Editing a minibinder against a Paenibacillus UPF0102 protein

The target was the UPF0102 protein SAMN04487969_101395 from Paenibacillus.

Target sequence: MTNRKQDQPDLPSSKRADKRKWTGKLGEAAAEAYLLDAGYSIVERNWRCRSGELDLIVCGEDKLVFVEVRTRRSGGRFGTAAESVDWRKQKQVAETAQVYLKLTRQLERSIRFDVIAITLEHDDAIRELKHIIAAF

Starting binder sequence: QHVYWEDEQQDVPLAEAERIVAAKGLRPYTEPKRFPRLRLYLSADGRVRAILLRRGDRASLLVEVRVEEQ

Folding the sequences together gives this model.
Amino acid sequence: MTNRKQDQPDLPSSKRADKRKWTGKLGEAAAEAYLLDAGYSIVERNWRCRSGELDLIVCGEDKLVFVEVRTRRSGGRFGTAAESVDWRKQKQVAETAQVYLKLTRQLERSIRFDVIAITLEHDDAIRELKHIIAAF
Amino acid sequence: QHVYWEDEQQDVPLAEAERIVAAKGLRPYTEPKRFPRLRLYLSADGRVRAILLRRGDRASLLVEVRVEEQ
């Protein structure tokens, strides 16, 4: 185990936040590309209300599908949990979806909640994309 | 000093999106074969600075924008 205890490398401290935004935007673009190729149409992107945000809302086979996009970089074991969405997040997404359905007068629509989990390499290549249908 | 990302071009002709990235001196990264609609573009330092999502002959283009108000 090499211990490089000295100084931090010349990391621009303000760039770390930009990298997370980039990772998120890349993941959402990849998810949208996948969904379009799979035959879905995009209804909304990053829809927001006071209850929260919905990453993607798509339509396929007359269902309205709320897609949560989870993106992380490959770094060993940290990437293995990207597929699961904890219960608080599930509740927040479901509550936000109900607000959306009410505001758009679609409360009677058949709906589904999916997860798209994306793992990126350090060079932003897409290592893996998993589409978990009816994830919650 | 500050770098941030924003949606600059949500729906433009693909040719225009390609012209924009070329004008910024960005080079294409080899497209992932699994995602033919998605194109990544690199600066000379190897960082991804643009994402192009193709929708037929139309596209969305996200470009890294530097903010240097000093």

All structures and outcomes described here were predicted by computation at the binding interface, and none was measured.

The first step, D7L+Q10R+V48R, decreased predicted affinity. In the starting binder, V48 on strand 4 rested against target W22 and D124, while binder Q10 grazed target R45 and binder D7 had no lasting contact. The variant could not be placed reliably on the target, so its contacts were unknown. A long, charged arginine may have fitted poorly where a small valine had met the tryptophan ring. The starting design remained the parent sequence.

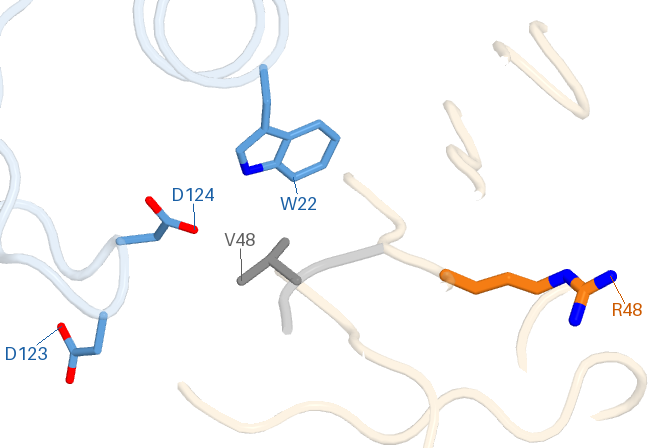
V48R near target W22, D123 and D124, with the variant overlaid on the earlier pose, the old side chain in gray, the new one in orange and target residues in blue. Each close-up shows one of several predicted models, with close polar atoms joined by dashes; the text follows the consensus of the predictions, so the two can differ.

Q1R+R49K+R66F was also predicted to diminish binding. Binder Q1 had brushed target S14 and K15, binder R49 had brushed target W22, and binder R66 had lain near the like charge of target K15. The edits removed that positive charge but may have brought another close to the same lysine. With no dependable model of the complex, the cause stayed uncertain, and the edits were dropped.

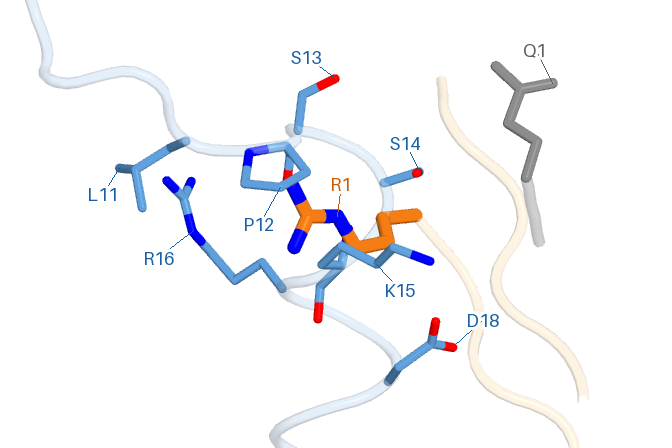
Q1R overlaid on the earlier pose, near target S14, K15 and R16.

Y29A+L38M+L40P was predicted to be roughly neutral. On binder strand 3, M38 kept the leucine's contacts with target A29 and A30 and also reached L26 and I126, while P40 gave up contact with target L26. Binder A29 lost the tyrosine's hydrogen bond to target D123. As the binder shifted, its V48 left target W22 and D124, and its R49 formed a salt bridge with D124. The flexible methionine and the new charge pair may have offset the losses. The parent sequence was unchanged.

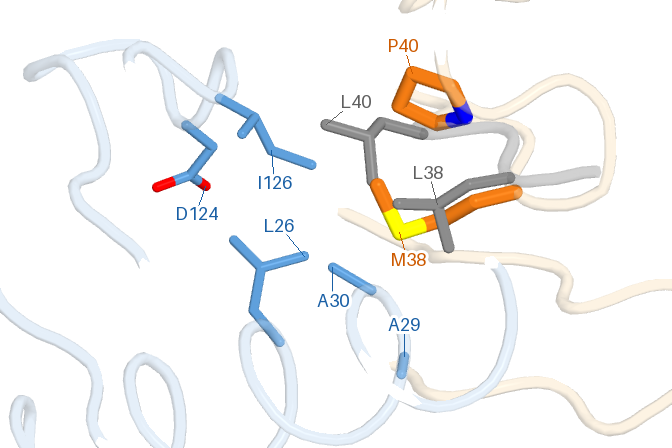
L38M+L40P beside target L26, A29, A30, D124 and I126.

Predicted affinity decreased with D7A+L38Y+L40E, which was discarded. The two binder leucines had covered a nonpolar stretch of target helix, L38 over A29 and A30, and L40 over L26. No trustworthy pose emerged for the variant. Since the previous step had tolerated losing L40, a likelier problem was the placement of a carboxylate or a bulky, rigid ring against this surface.

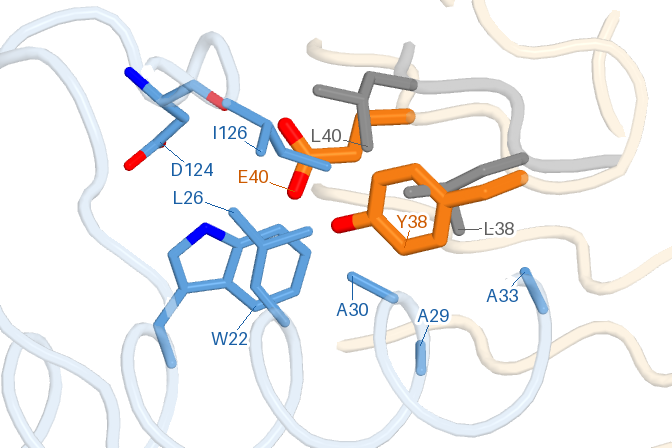
L38Y+L40E overlaid on the earlier pose, near target L26, A29, A30 and D124.

V3D+W5M+V48M was predicted to be deleterious and was not kept. Binder V3 had touched target D18, and binder W5 and V48 had both leaned on target W22. The variant's position was unresolved. An aspartate near target D18 could have been repelled, and methionine at binder position 5 would have lacked the tryptophan's broad aromatic face.

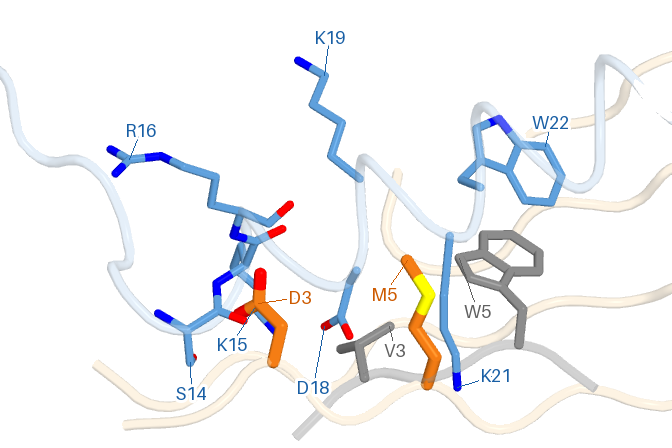
V3D+W5M overlaid on the earlier pose, near target D18, K21 and W22.

With Q10E+I51D+L53W, predicted affinity fell, and the parent sequence stood. On binder strand 4, I51 had nestled against target W22 and L26, and L53 against target E32 and A33. The new contacts could not be established. Burying aspartate among hydrophobic side chains is usually costly, and tryptophan may have been too large to lie against the helix.

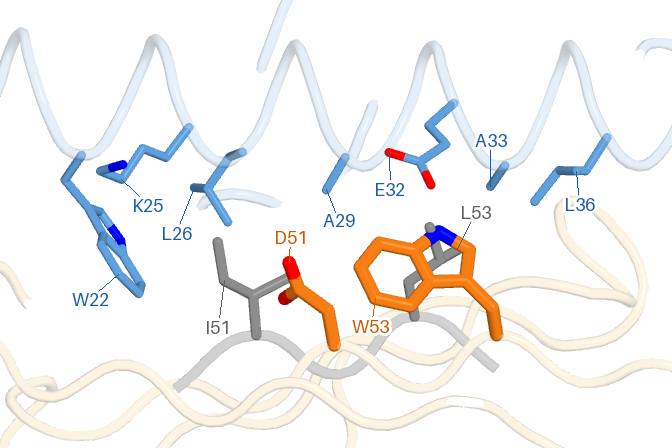
I51D+L53W with target W22, L26, E32 and A33.

E6K+F35L+V48L increased predicted affinity by a large margin. In the binder loop, F35 had contacted target I126 and L129, whereas L35 kept I126 and settled against A30, A33 and Y34 of the target helix. The binder shifted, its Y29 now hydrogen-bonding to target D124 and its T30 lying against the same residue, while its W5 left target W22. Neither K6 nor L48 of the binder held a steady contact. The smaller, branched leucine plausibly fitted better between the helix and I126, although it was never tested alone. All three edits entered the parent sequence.

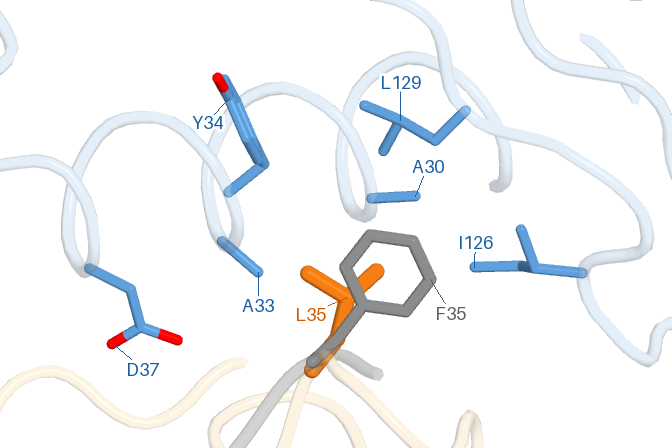
F35L among target A30, A33, Y34, I126 and L129.

V3H+E8Y+V67W left predicted affinity about the same. Binder H3 and W67 both reached target L11, and W67 also met target D18. Binder E8, however, had formed a salt bridge with target K25, and its tyrosine replacement only skimmed target R45. New packing near the target's N-terminus may have balanced the lost charge pair. The edits were not carried forward.

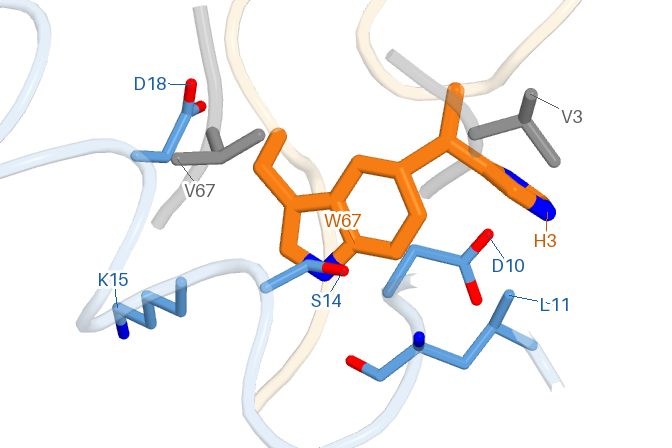
V3H+V67W near target L11 and D18, with the old binder overlaid on the new pose.

T30K+L40Y+Q70H was predicted to diminish binding. Binder K30 made a salt bridge with target D123 and a hydrogen bond to its backbone. Binder Y40 retained the leucine's contacts with target L26 and D124 and bonded to the D124 backbone, while binder H70 had no steady partner. In the shifted pose, binder Y29 lost its hold on target D124, and binder I51 lost target K25. Polar groups must shed water to pair, so the new bonds may not have repaid those losses. The parent sequence was retained.

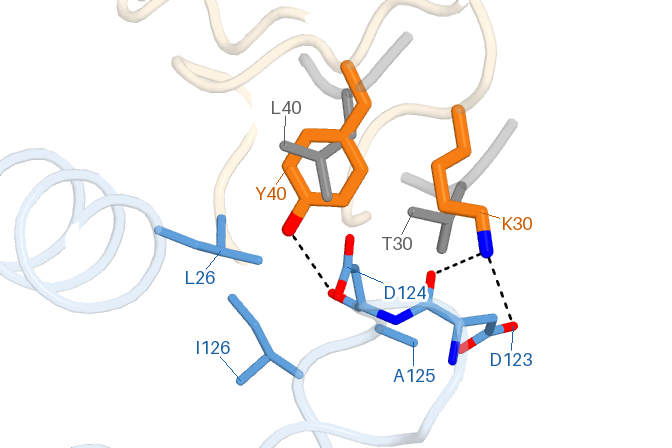
T30K+L40Y beside target L26, D123 and D124.

A large decrease in predicted affinity followed K6D+Y29K+L53E, and the variant was set aside. It had no reliable placement on the target. Y29K removed the tyrosine that had bonded to target D124, and L53E put a negative charge where leucine had lain against target E32 and A33. Repulsion between the glutamates was a plausible contributor, though the edits could not be separated.

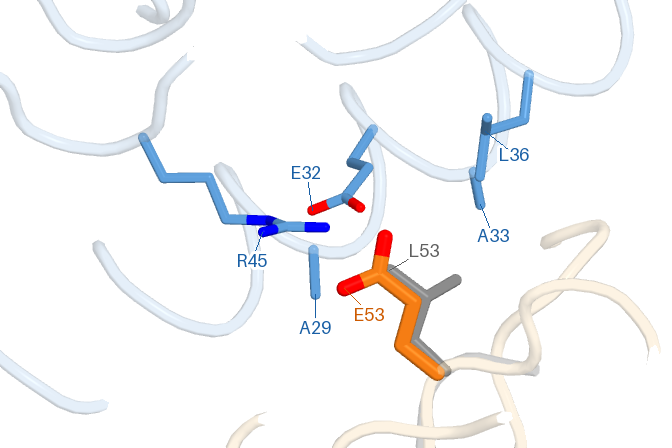
L53E overlaid on the earlier pose, near target A29, E32, A33 and L36.

H2F+T30S+L35F was predicted to be deleterious. The restored binder F35 touched target A30 and I126 but lacked the leucine's contacts with A33 and Y34. The whole binder sat differently: its position 2 moved from target D10 to W47 and R48, and its position 30 left target D124 to graze A33 and L36. This agreed with a preference for leucine at position 35, but so broad a rearrangement could not be pinned on one edit. None of the three was kept.

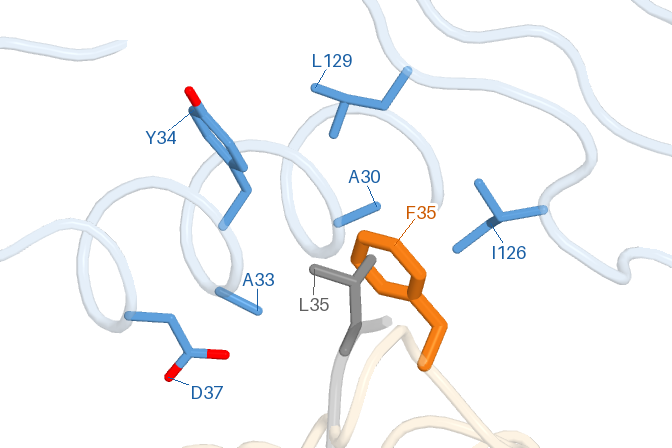
L35F among target A30, A33, Y34 and I126.

R37N+R47A+A50V sharply decreased predicted affinity and was dropped. Binder R37 had laid its long side chain along target A33 and L36 and formed a salt bridge with target D37. The shorter, neutral asparagine scarcely reached D37. Both before and after, binder position 47 had no lasting contact and position 50 only brushed target W22. Losing R37 was therefore the likeliest cause, although binder I51 also slipped away from target K25.

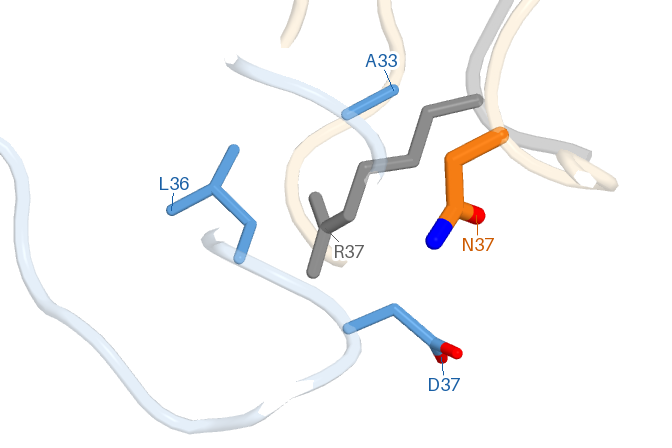
R37N beside target A33, L36 and D37.

Q1H+Y4E+L53F was predicted to weaken binding. Binder F53 added target A29 and L36 to the leucine's contacts with E32 and A33. Meanwhile, the binder shifted, its R55 lost contact with target L36, and its E8 lost the salt bridge to target K25. Binder E4 also lacked the tyrosine's contact with target D18, and position 1 stayed unengaged. The larger ring may have gained surface at the expense of other interactions. The parent sequence stayed as it was.

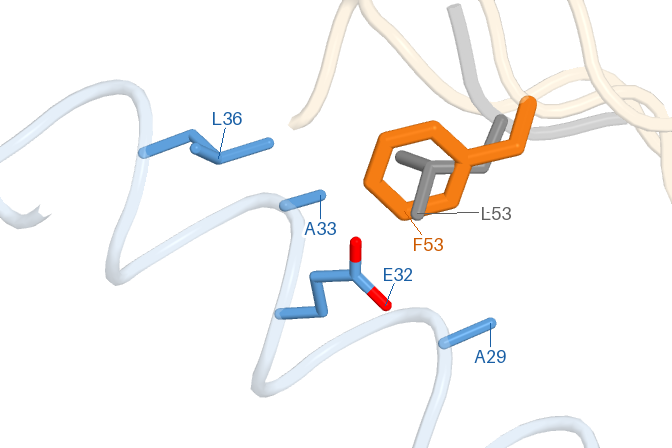
L53F against target A29, E32, A33 and L36.

H2R+Y4R made little difference to predicted affinity and was not adopted. Binder H2 had rested on target D10 and binder Y4 on target D18, yet neither arginine kept a steady contact, despite the opposite charges. This suggested that these contacts at the binder's N-terminus contributed little, and that losing Y4 had probably not been the main problem in the preceding step.

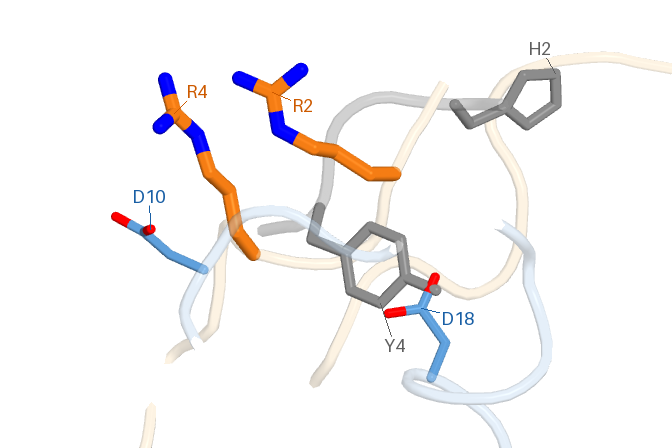
H2R+Y4R near target D10 and D18, with the old binder overlaid on the new pose.

For R47V+I51L, predicted affinity decreased greatly. Binder L51 touched target W22, K25 and L26 just as isoleucine had, and position 47 still had no steady partner, so the local contacts did not explain the result. Elsewhere, binder Y29 and T30 lost target D124, with Y29 returning to target D123. The different branching of leucine might have nudged the binder's sheet out of position. Both edits were discarded.

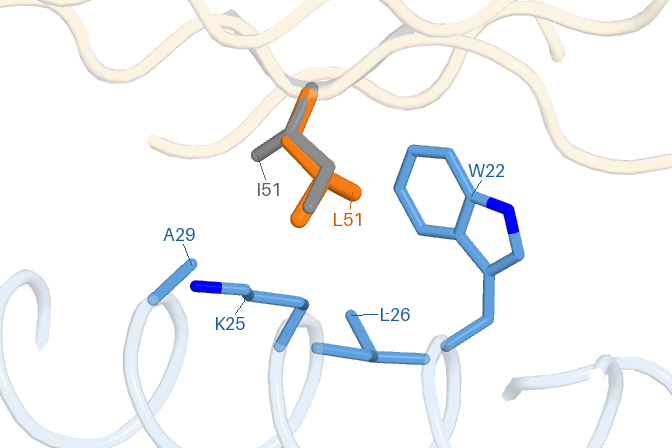
I51L among target W22, K25, L26 and A29, with the old binder overlaid on the new pose.

V3Q+K6E+R49W was predicted to diminish binding. Binder W49 lay against target W22, as the arginine had, and binder Q3 found no stable partner. Binder E6 gained a salt bridge with target K21, but the pose moved and the bridge from binder E8 to target K25 disappeared. That exchange, or the bulk of tryptophan, may have been unfavorable. The parent sequence was kept.

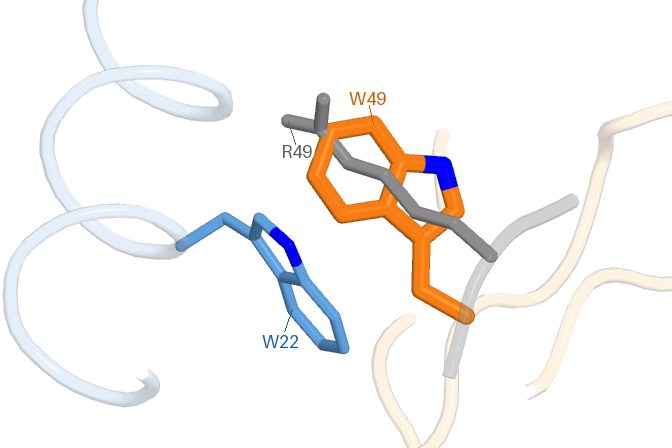
R49W beside target W22.

D7Y+T30L was predicted to boost binding. On binder strand 2, L30 kept the threonine's contact with target D124 and extended to A125, while position 7 made no steady contact in either form. With a shift in pose, binder L38 gained target A33 and binder L53 gained target A29. Binder Y29 stopped packing against target D124 but kept its hydrogen bond. The longer nonpolar side chain at position 30 may have seated the sheet better, though a contribution from Y7 could not be excluded. Both edits were carried forward.

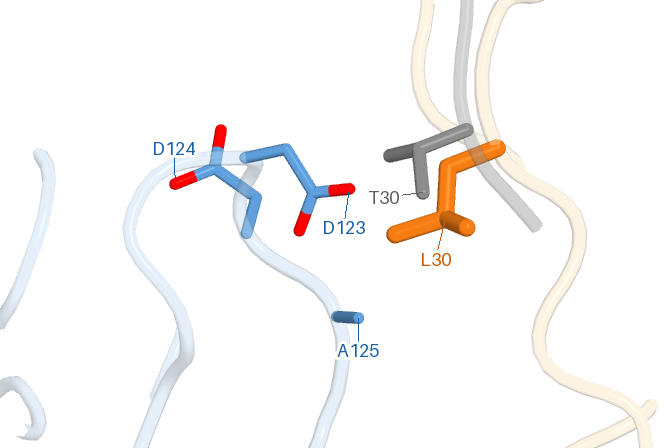
T30L near target D123, D124 and A125, with the old binder overlaid on the new pose.

The best design overall carried E6K+D7Y+T30L+F35L+V48L. Its predicted affinity was far higher than that of the starting binder, and its interface was modelled with confidence.

Final binder sequence: QHVYWKYEQQDVPLAEAERIVAAKGLRPYLEPKRLPRLRLYLSADGRLRAILLRRGDRASLLVEVRVEEQ

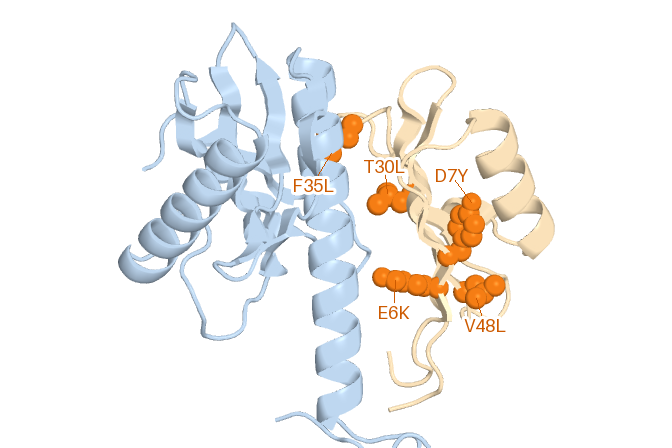
The whole final complex, with the target in pale blue, the binder in pale orange and side chains that differ from the start as orange spheres.

The predictions favored a binder that laid medium-sized aliphatic side chains along the target helix from W22 to Y34. Binder I51 covered target W22, K25 and L26, binder L40 met target L26, and binder L38 and L53 shared the surface around target A29 and A33. Leucine at binder position 35 bridged that helix and target I126. On the adjoining target loop, the favored arrangement was a hydrogen bond from binder Y29 to D124, with a leucine at binder position 30 against D124 and A125. Complementary charges bordered this core: binder R37 with target D37, binder R55 with target E32, and binder E8 with target K25.

Because edits always came in groups, the evidence on what to avoid was indirect. The predictions disfavored variants with acidic residues at binder positions 40, 51 or 53, aromatic rings at 35, 38, 40 or 53, a short neutral residue in place of R37, or even leucine in place of I51. Contacts near the target's N-terminus came and went with little predicted effect, and added contacts tended not to help when the binder lost its interactions with target D124 or K25 in exchange.